An exposed strand edge flanked by leucines, isoleucines and charged residues poses a mixed chemical problem: a binder must satisfy backbone hydrogen bonds and cover nonpolar surface while accommodating nearby charges. Here the site belongs to an endonuclease from Gammaproteobacteria, and the binder is a nanobody. All structures and binding outcomes below are computed predictions, not measurements.

Target sequence: MKPVNKTSVELKKADVKSWFVYIILCTDGLLYTGITIDVNRRWQQHAGILKSGAKFFRARKPKTLLLVEIFNDRSSASKREYEIKKLSREKKLLLIESEINQIKQISDKTMTDKK

Starting nanobody: QVQLQESGGGLVMTGGSLRLSCAVSGRTLEGTLMAWFRQAPGKEREFVSGMLWDFRLKYSADSVKDRFTISRDKTKNTVYLQMNSLKPEDTAVYYCAAEEDPVYPLFSNPKDYDYWGQGTQVTVSS

This is the structural model for those sequences.
Amino acid sequence: MKPVNKTSVELKKADVKSWFVYIILCTDGLLYTGITIDVNRRWQQHAGILKSGAKFFRARKPKTLLLVEIFNDRSSASKREYEIKKLSREKKLLLIESEINQIKQISDKTMTDKK
Amino acid sequence: QVQLQESGGGLVMTGGSLRLSCAVSGRTLEGTLMAWFRQAPGKEREFVSGMLWDFRLKYSADSVKDRFTISRDKTKNTVYLQMNSLKPEDTAVYYCAAEEDPVYPLFSNPKDYDYWGQGTQVTVSS
Repeated sequence: MKPVNKTSVELKKADVKSWFVYIILCTDGLLYTGITIDVNRRWQQHAGILKSGAKFFRARKPKTLLLVEIFNDRSSASKREYEIKKLSREKKLLLIESEINQIKQISDKTMTDKK
Repeated sequence: QVQLQESGGGLVMTGGSLRLSCAVSGRTLEGTLMAWFRQAPGKEREFVSGMLWDFRLKYSADSVKDRFTISRDKTKNTVYLQMNSLKPEDTAVYYCAAEEDPVYPLFSNPKDYDYWGQGTQVTVSS
């Protein structure tokens, strides 16, 4: 499944009960790991467009989404989030490049922040 | 100011190989999504392969993923497309494109790209 222009609506609809583990590259070069049921909404929260972004983003802004892994429930996503947070930066970068990263399956142009 | 210059196109027999290059001048490519598109006569421009410059996160269209490989050389500020096992249906003008500061990488929509090269012709003969 490698649609070139898959939108967040298609991903969200196909995975209505899905949980996402994600890694975000920040403006200061740090990597942030979290989970959510809605990647676009969570991005807007971290970017300060919506309320309730993580405290981590008070000192930096999200820049680029680098990793997505898809799970059927919160428990599995939370366990995976914990595992990823323990990885060194080097191992996180290897994970981002790997076949485990499902980010190739998503695209959302409605909420991009290009500037 | 920013210029993308493709090279390496030409005529090749079915089953052959070519390596396209896209040299970028006028800016550094940190934070940039680089991609190759192609357009055959009478058809719309279609995505071929792309990568984030800073990370080796790559994505290729299903039709070419087993045969084409995108790569880059940071010292030369250049992106490459290695094309193997070429088929007549790969005949097209190949374009290099760049998207500044993508939020979601591996975007395949031509409208999302800020800079485009002039294109290089690839012709695959029987």

Numbering is sequential along each chain. Each mutant is compared with the template, the best design so far.

The first mutant changes D to E at position 112, where the CDR3 aspartate grazes target K114. Predicted binding is about the same, and the template stays. The pose shifts and the glutamate finds no steady partner, suggesting that the length of this acid matters little.

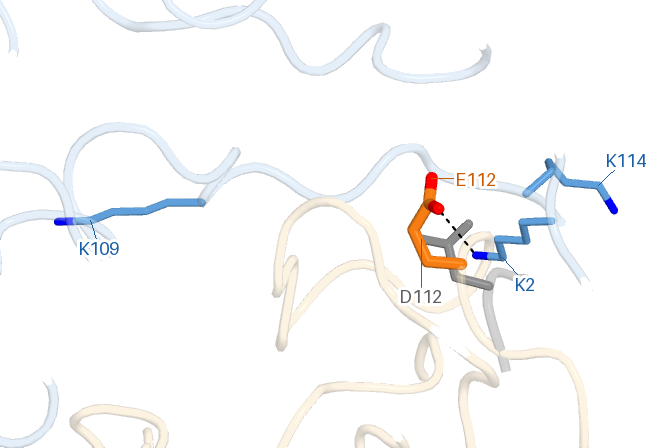
D to E at position 112 (old side chain gray, new orange), with target K2, K109 and K114 in blue. Throughout, dashed lines are the polar contacts of just the one model drawn; the text goes by what most predictions agree on, which may be fewer bonds.

The next combines F to Q at position 55, P to L at 105 and D to R at 112. In CDR2, F55 rests on target L25, L66 and L93; binder P105 meets target L65 and I103, and D112 grazes target K114. Predicted binding is far weaker, with no reliable pose. Losing an aromatic ring among leucines may contribute, but no mutation is isolated.

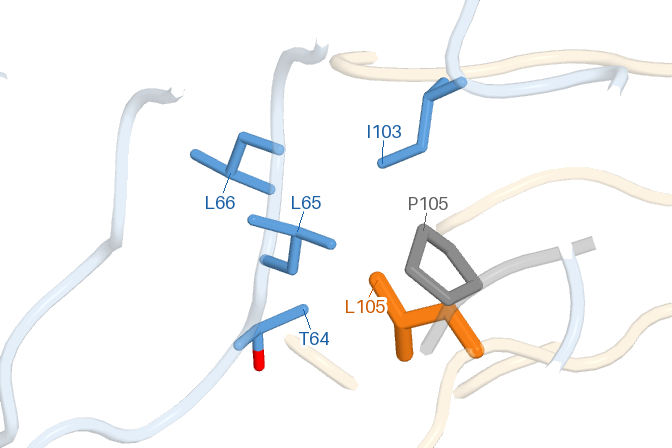
P to L at position 105, overlaid on the template's pose, with target T64, L65, L66 and I103.

P to L at position 102 replaces a CDR3 proline that makes a backbone hydrogen bond to target T64. The mutant is inferior by the score and cannot be placed confidently. Proline's rigidity may help shape the loop for this bond.

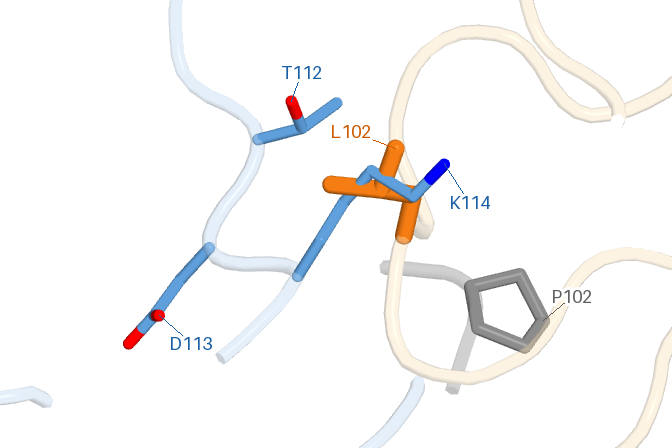
P to L at position 102, overlaid on the template's pose, with target T112, D113 and K114.

Four mutations come together: R to K at position 56, P to K at 105, L to T at 106 and F to V at 107. Binder R56 touches target E97, P105 touches target L65 and I103, and the others lack steady contacts. Predicted binding is much weaker and the pose uncertain. A charge at the nonpolar contact of P105 is one possible cause.

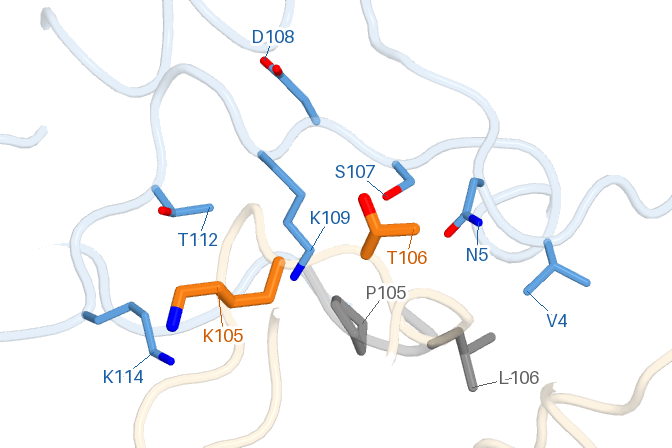
P to K at position 105 and L to T at 106, overlaid on the template's pose, with target S107, D108, K109, T112 and K114.

Another mutant carries K to T at position 58, V to I at 103 and K to E at 111. Only V103 steadily engages the target, lying against W43 and pairing with the backbone of L65. By the score it ties the template, which stays. Isoleucine keeps both interactions in a shifted pose, so a slightly larger branched hydrocarbon seems to fit.

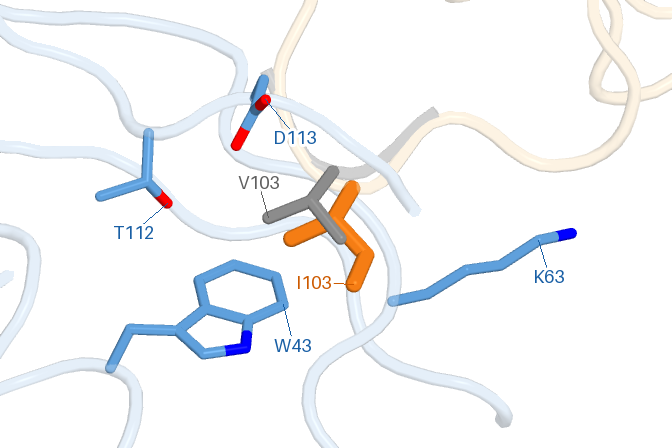
V to I at position 103, with target W43, K63, T112 and D113.

E to L at position 99 replaces a CDR3 glutamate that only brushes target K114. Predicted binding is far stronger, and this mutant becomes the template. The leucine merely brushes target K115, but the pose shifts: binder V103 gains packing against target K114 and K115 and a backbone hydrogen bond with K114, while binder Y104 loses its hydrogen bond to target N40. The benefit appears indirect, perhaps through how CDR3 settles against the target's C-terminal tail.

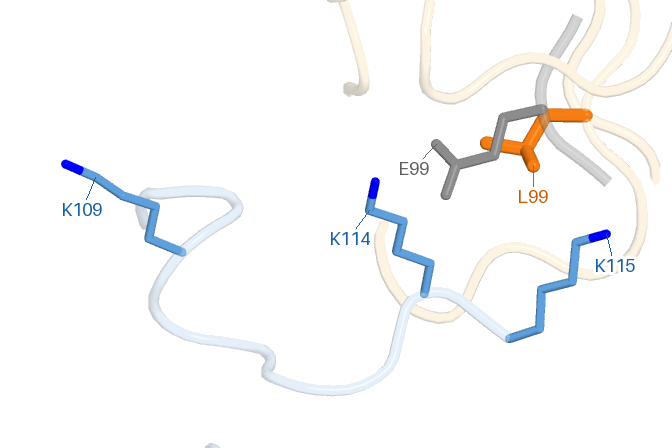
E to L at position 99, with target K109, K114 and K115.

Next come E to Q at position 100, V to I at 103 and P to A at 105. Binder E100 grazes target K115, V103 holds target W43, L65 and the tail, and P105 meets target T64 and I103. The result is far inferior by the score. In a shifted pose, the alanine pairs with the backbone of target L65, but the isoleucine loses the tail and binder F55 leaves target L66 and L93. Since isoleucine is tolerated earlier, the missing proline is a plausible cause.

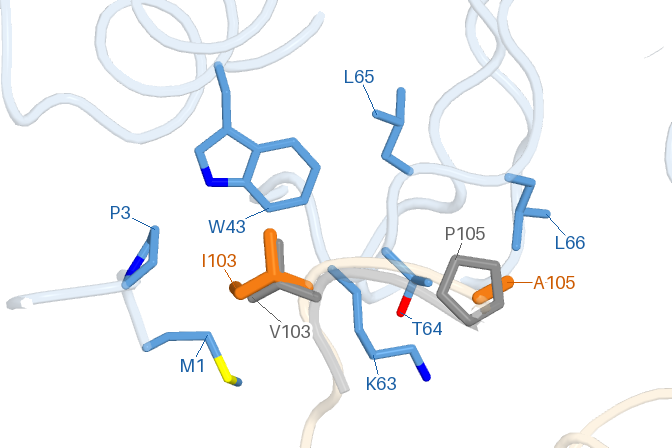
V to I at position 103 and P to A at 105, with target W43, K63, T64, L65 and L66.

R to K at position 56 alters the CDR2 residue lying against target E97. Predicted binding is essentially unchanged, and the template is retained. Lysine scarcely reaches the glutamate, though keeping the positive charge may suffice.

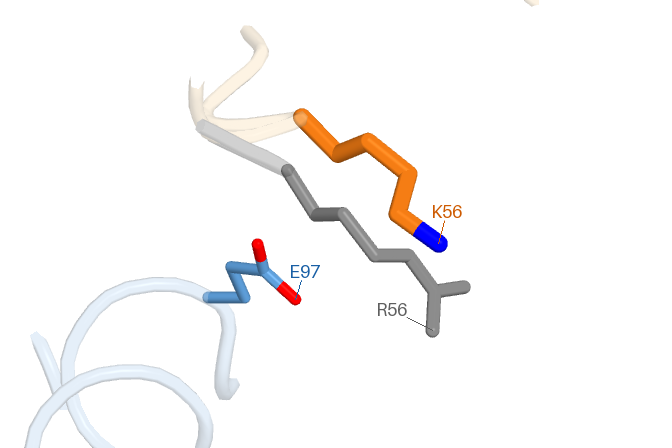
R to K at position 56, with target E97.

D to A at position 101 is joined by F to L at 107 and D to N at 112. Binder D101 forms a salt bridge with target K63, F107 contacts target D108 and K114, and D112 lies near the like-charged target D108. Predicted binding is far weaker, and no dependable pose emerges. Losing the salt bridge may outweigh any relief of repulsion.

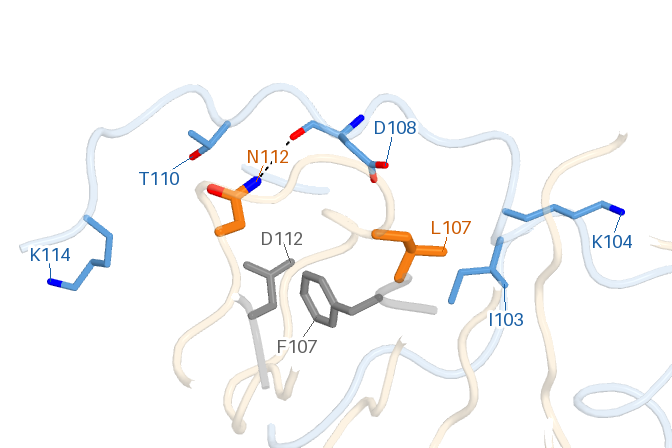
F to L at position 107 and D to N at 112, with target I103, K104, D108, T110 and K114.

L to F at position 106 enlarges a side chain resting on target I103 and K104. The mutant is level by the score and is not kept. Both contacts persist and small gains appear elsewhere, but binder L57 loses target I96. Either nonpolar residue seems adequate.

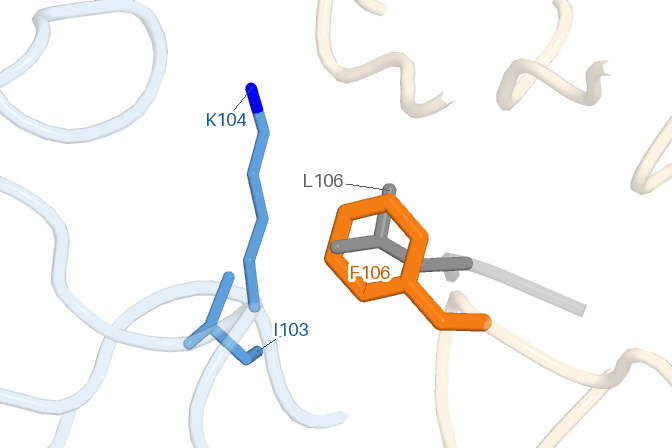
L to F at position 106, with target I103 and K104.

A further mutant has L to F at position 99, P to Q at 102 and V to Q at 103. The old residues respectively graze target K115, hydrogen-bond to target T64, and hold target W43, L65 and the tail. It is far inferior by the score, without a trustworthy pose. Flexible, polar glutamines may suit this strand-pairing segment poorly.

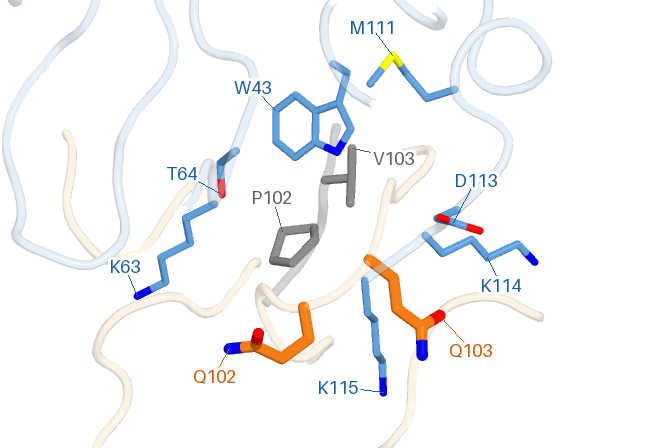
P to Q at position 102 and V to Q at 103, overlaid on the template's pose, with target W43, T64, M111 and K114.

L to I at position 33, in CDR1, accompanies V to T at 103 and K to E at 111. Only the valine has steady partners: target W43, L65 and the tail. Much weaker predicted binding follows, with the placement unresolved. Threonine resembles valine in shape, so burying its hydroxyl against tryptophan may be the cost, although the other mutations could contribute.

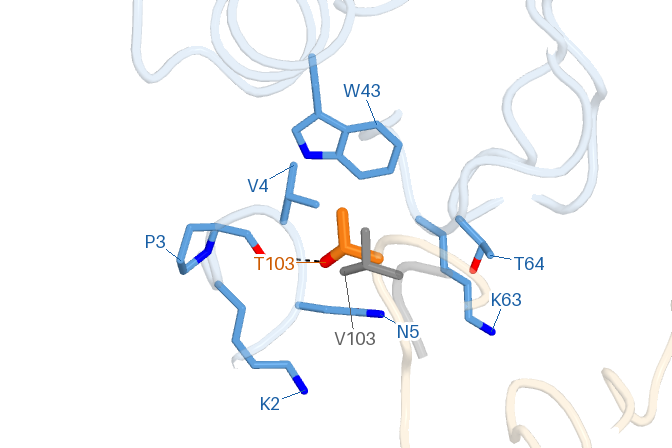
V to T at position 103, with target residues including W43, K63 and T64.

R to K at position 56 returns with E to Q at 100 and N to S at 109. The arginine touches target E97, the glutamate grazes target K115, and the asparagine has no steady partner. Predicted binding is stronger, and all three mutations enter the template. Binder K56 keeps target E97, Q100 has no steady contact, and S109 brushes target D108. Binder D101 and Y104 gain packing on target K63 and M111, respectively, but these modest changes do not clearly explain the gain.

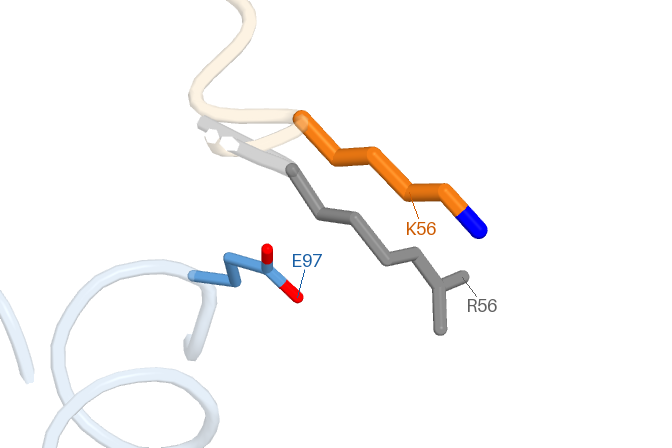
R to K at position 56, with target E97.

The following mutant combines V to I at position 103, Y to F at 104, F to R at 107 and S to D at 109. Binder V103 contacts target W43, L65, M111 and K114. Binder Y104 lies on target I103, I106, S107, D108 and M111, hydrogen-bonding to the backbones of the first two. Binder F107 touches target D108 and K114, and S109 brushes target D108. The mutant is superior by the score and becomes the template. Isoleucine trades target M111 for D113, phenylalanine gives up the hydrogen bonds but adds target L65, arginine forms a salt bridge with target D113, and aspartate has no steady contact. Nonpolar packing and charge pairing may both help.

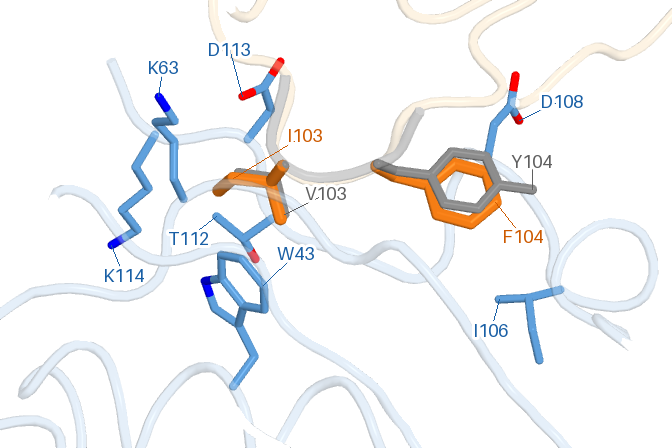
V to I at position 103 and Y to F at 104, with target W43, I106, D108, D113 and K114.

I to P at position 103 comes with P to A at 105 and D to N at 109. The isoleucine holds target W43, L65, D113 and K114, the proline meets target T64, L65 and I103, and the aspartate is unengaged. Predicted binding is far weaker. Binder P103 keeps target W43 and L65 but loses the tail, A105 and N109 make only glancing contacts, and F104 loses target I103. Smaller side chains probably leave the interface underpacked.

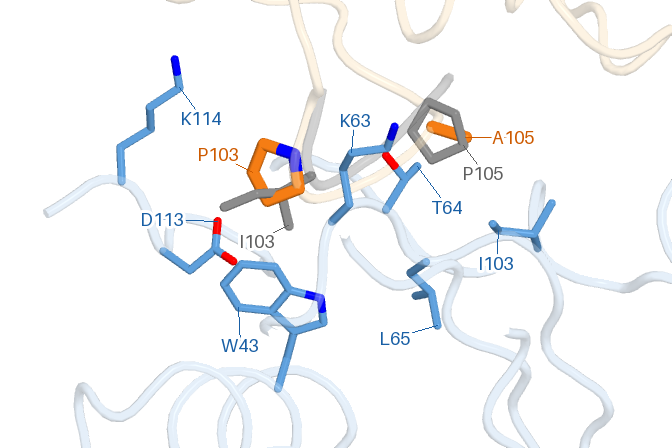
I to P at position 103 and P to A at 105, with target W43, T64, L65, I103, D113 and K114.

Another mutant carries P to T at position 102, I to Q at 103 and F to I at 104. The proline bonds to target T64, the isoleucine holds target W43, L65 and the tail, and the phenylalanine spans target L65 and residues from I103 to M111. By the score it is far inferior. Backbone bonds to target T64 and L65 survive, but binder I104 retains only target M111, and D101 loses its salt bridge to target K63. Backbone pairing alone appears insufficient.

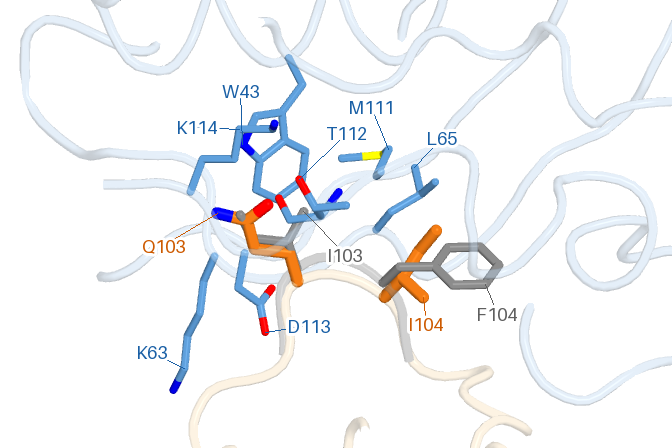
I to Q at position 103 and F to I at 104, with target W43, K63, L65, M111 and D113.

The best design overall carries K56, L99, Q100, I103, F104, R107 and D109. Its predicted binding is far stronger than the starting nanobody's, and its interface is modelled with confidence.

Final sequence: QVQLQESGGGLVMTGGSLRLSCAVSGRTLEGTLMAWFRQAPGKEREFVSGMLWDFKLKYSADSVKDRFTISRDKTKNTVYLQMNSLKPEDTAVYYCAALQDPIFPLRSDPKDYDYWGQGTQVTVSS

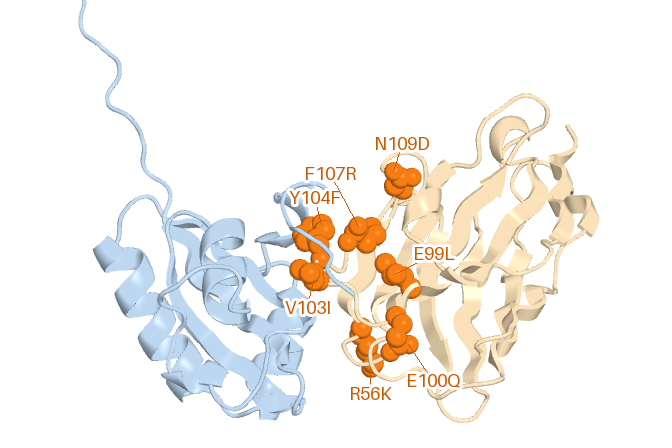
The final complex, with the target pale blue, the binder pale orange and side chains that differ from the start as orange spheres.

The predictions favor a CDR3 that hydrogen-bonds along target T64 and L65 and surrounds those bonds with nonpolar packing. On the binder, this means prolines at 102 and 105, valine or isoleucine at 103 against target W43, an aromatic ring at 104, and leucine or phenylalanine at 106. In CDR2, F55 covers the target's leucine patch, and arginine or lysine at 56 faces target E97. Binder D101, R107 and D114 pair with target K63, D113 and K115, respectively, and leucine is preferred to glutamate at 99 despite little direct contact. The predictions disfavor replacing either proline, placing polar residues at 55 or 103, and removing the ring at 104 or the charge at 101, although only the proline at 102 is tested alone.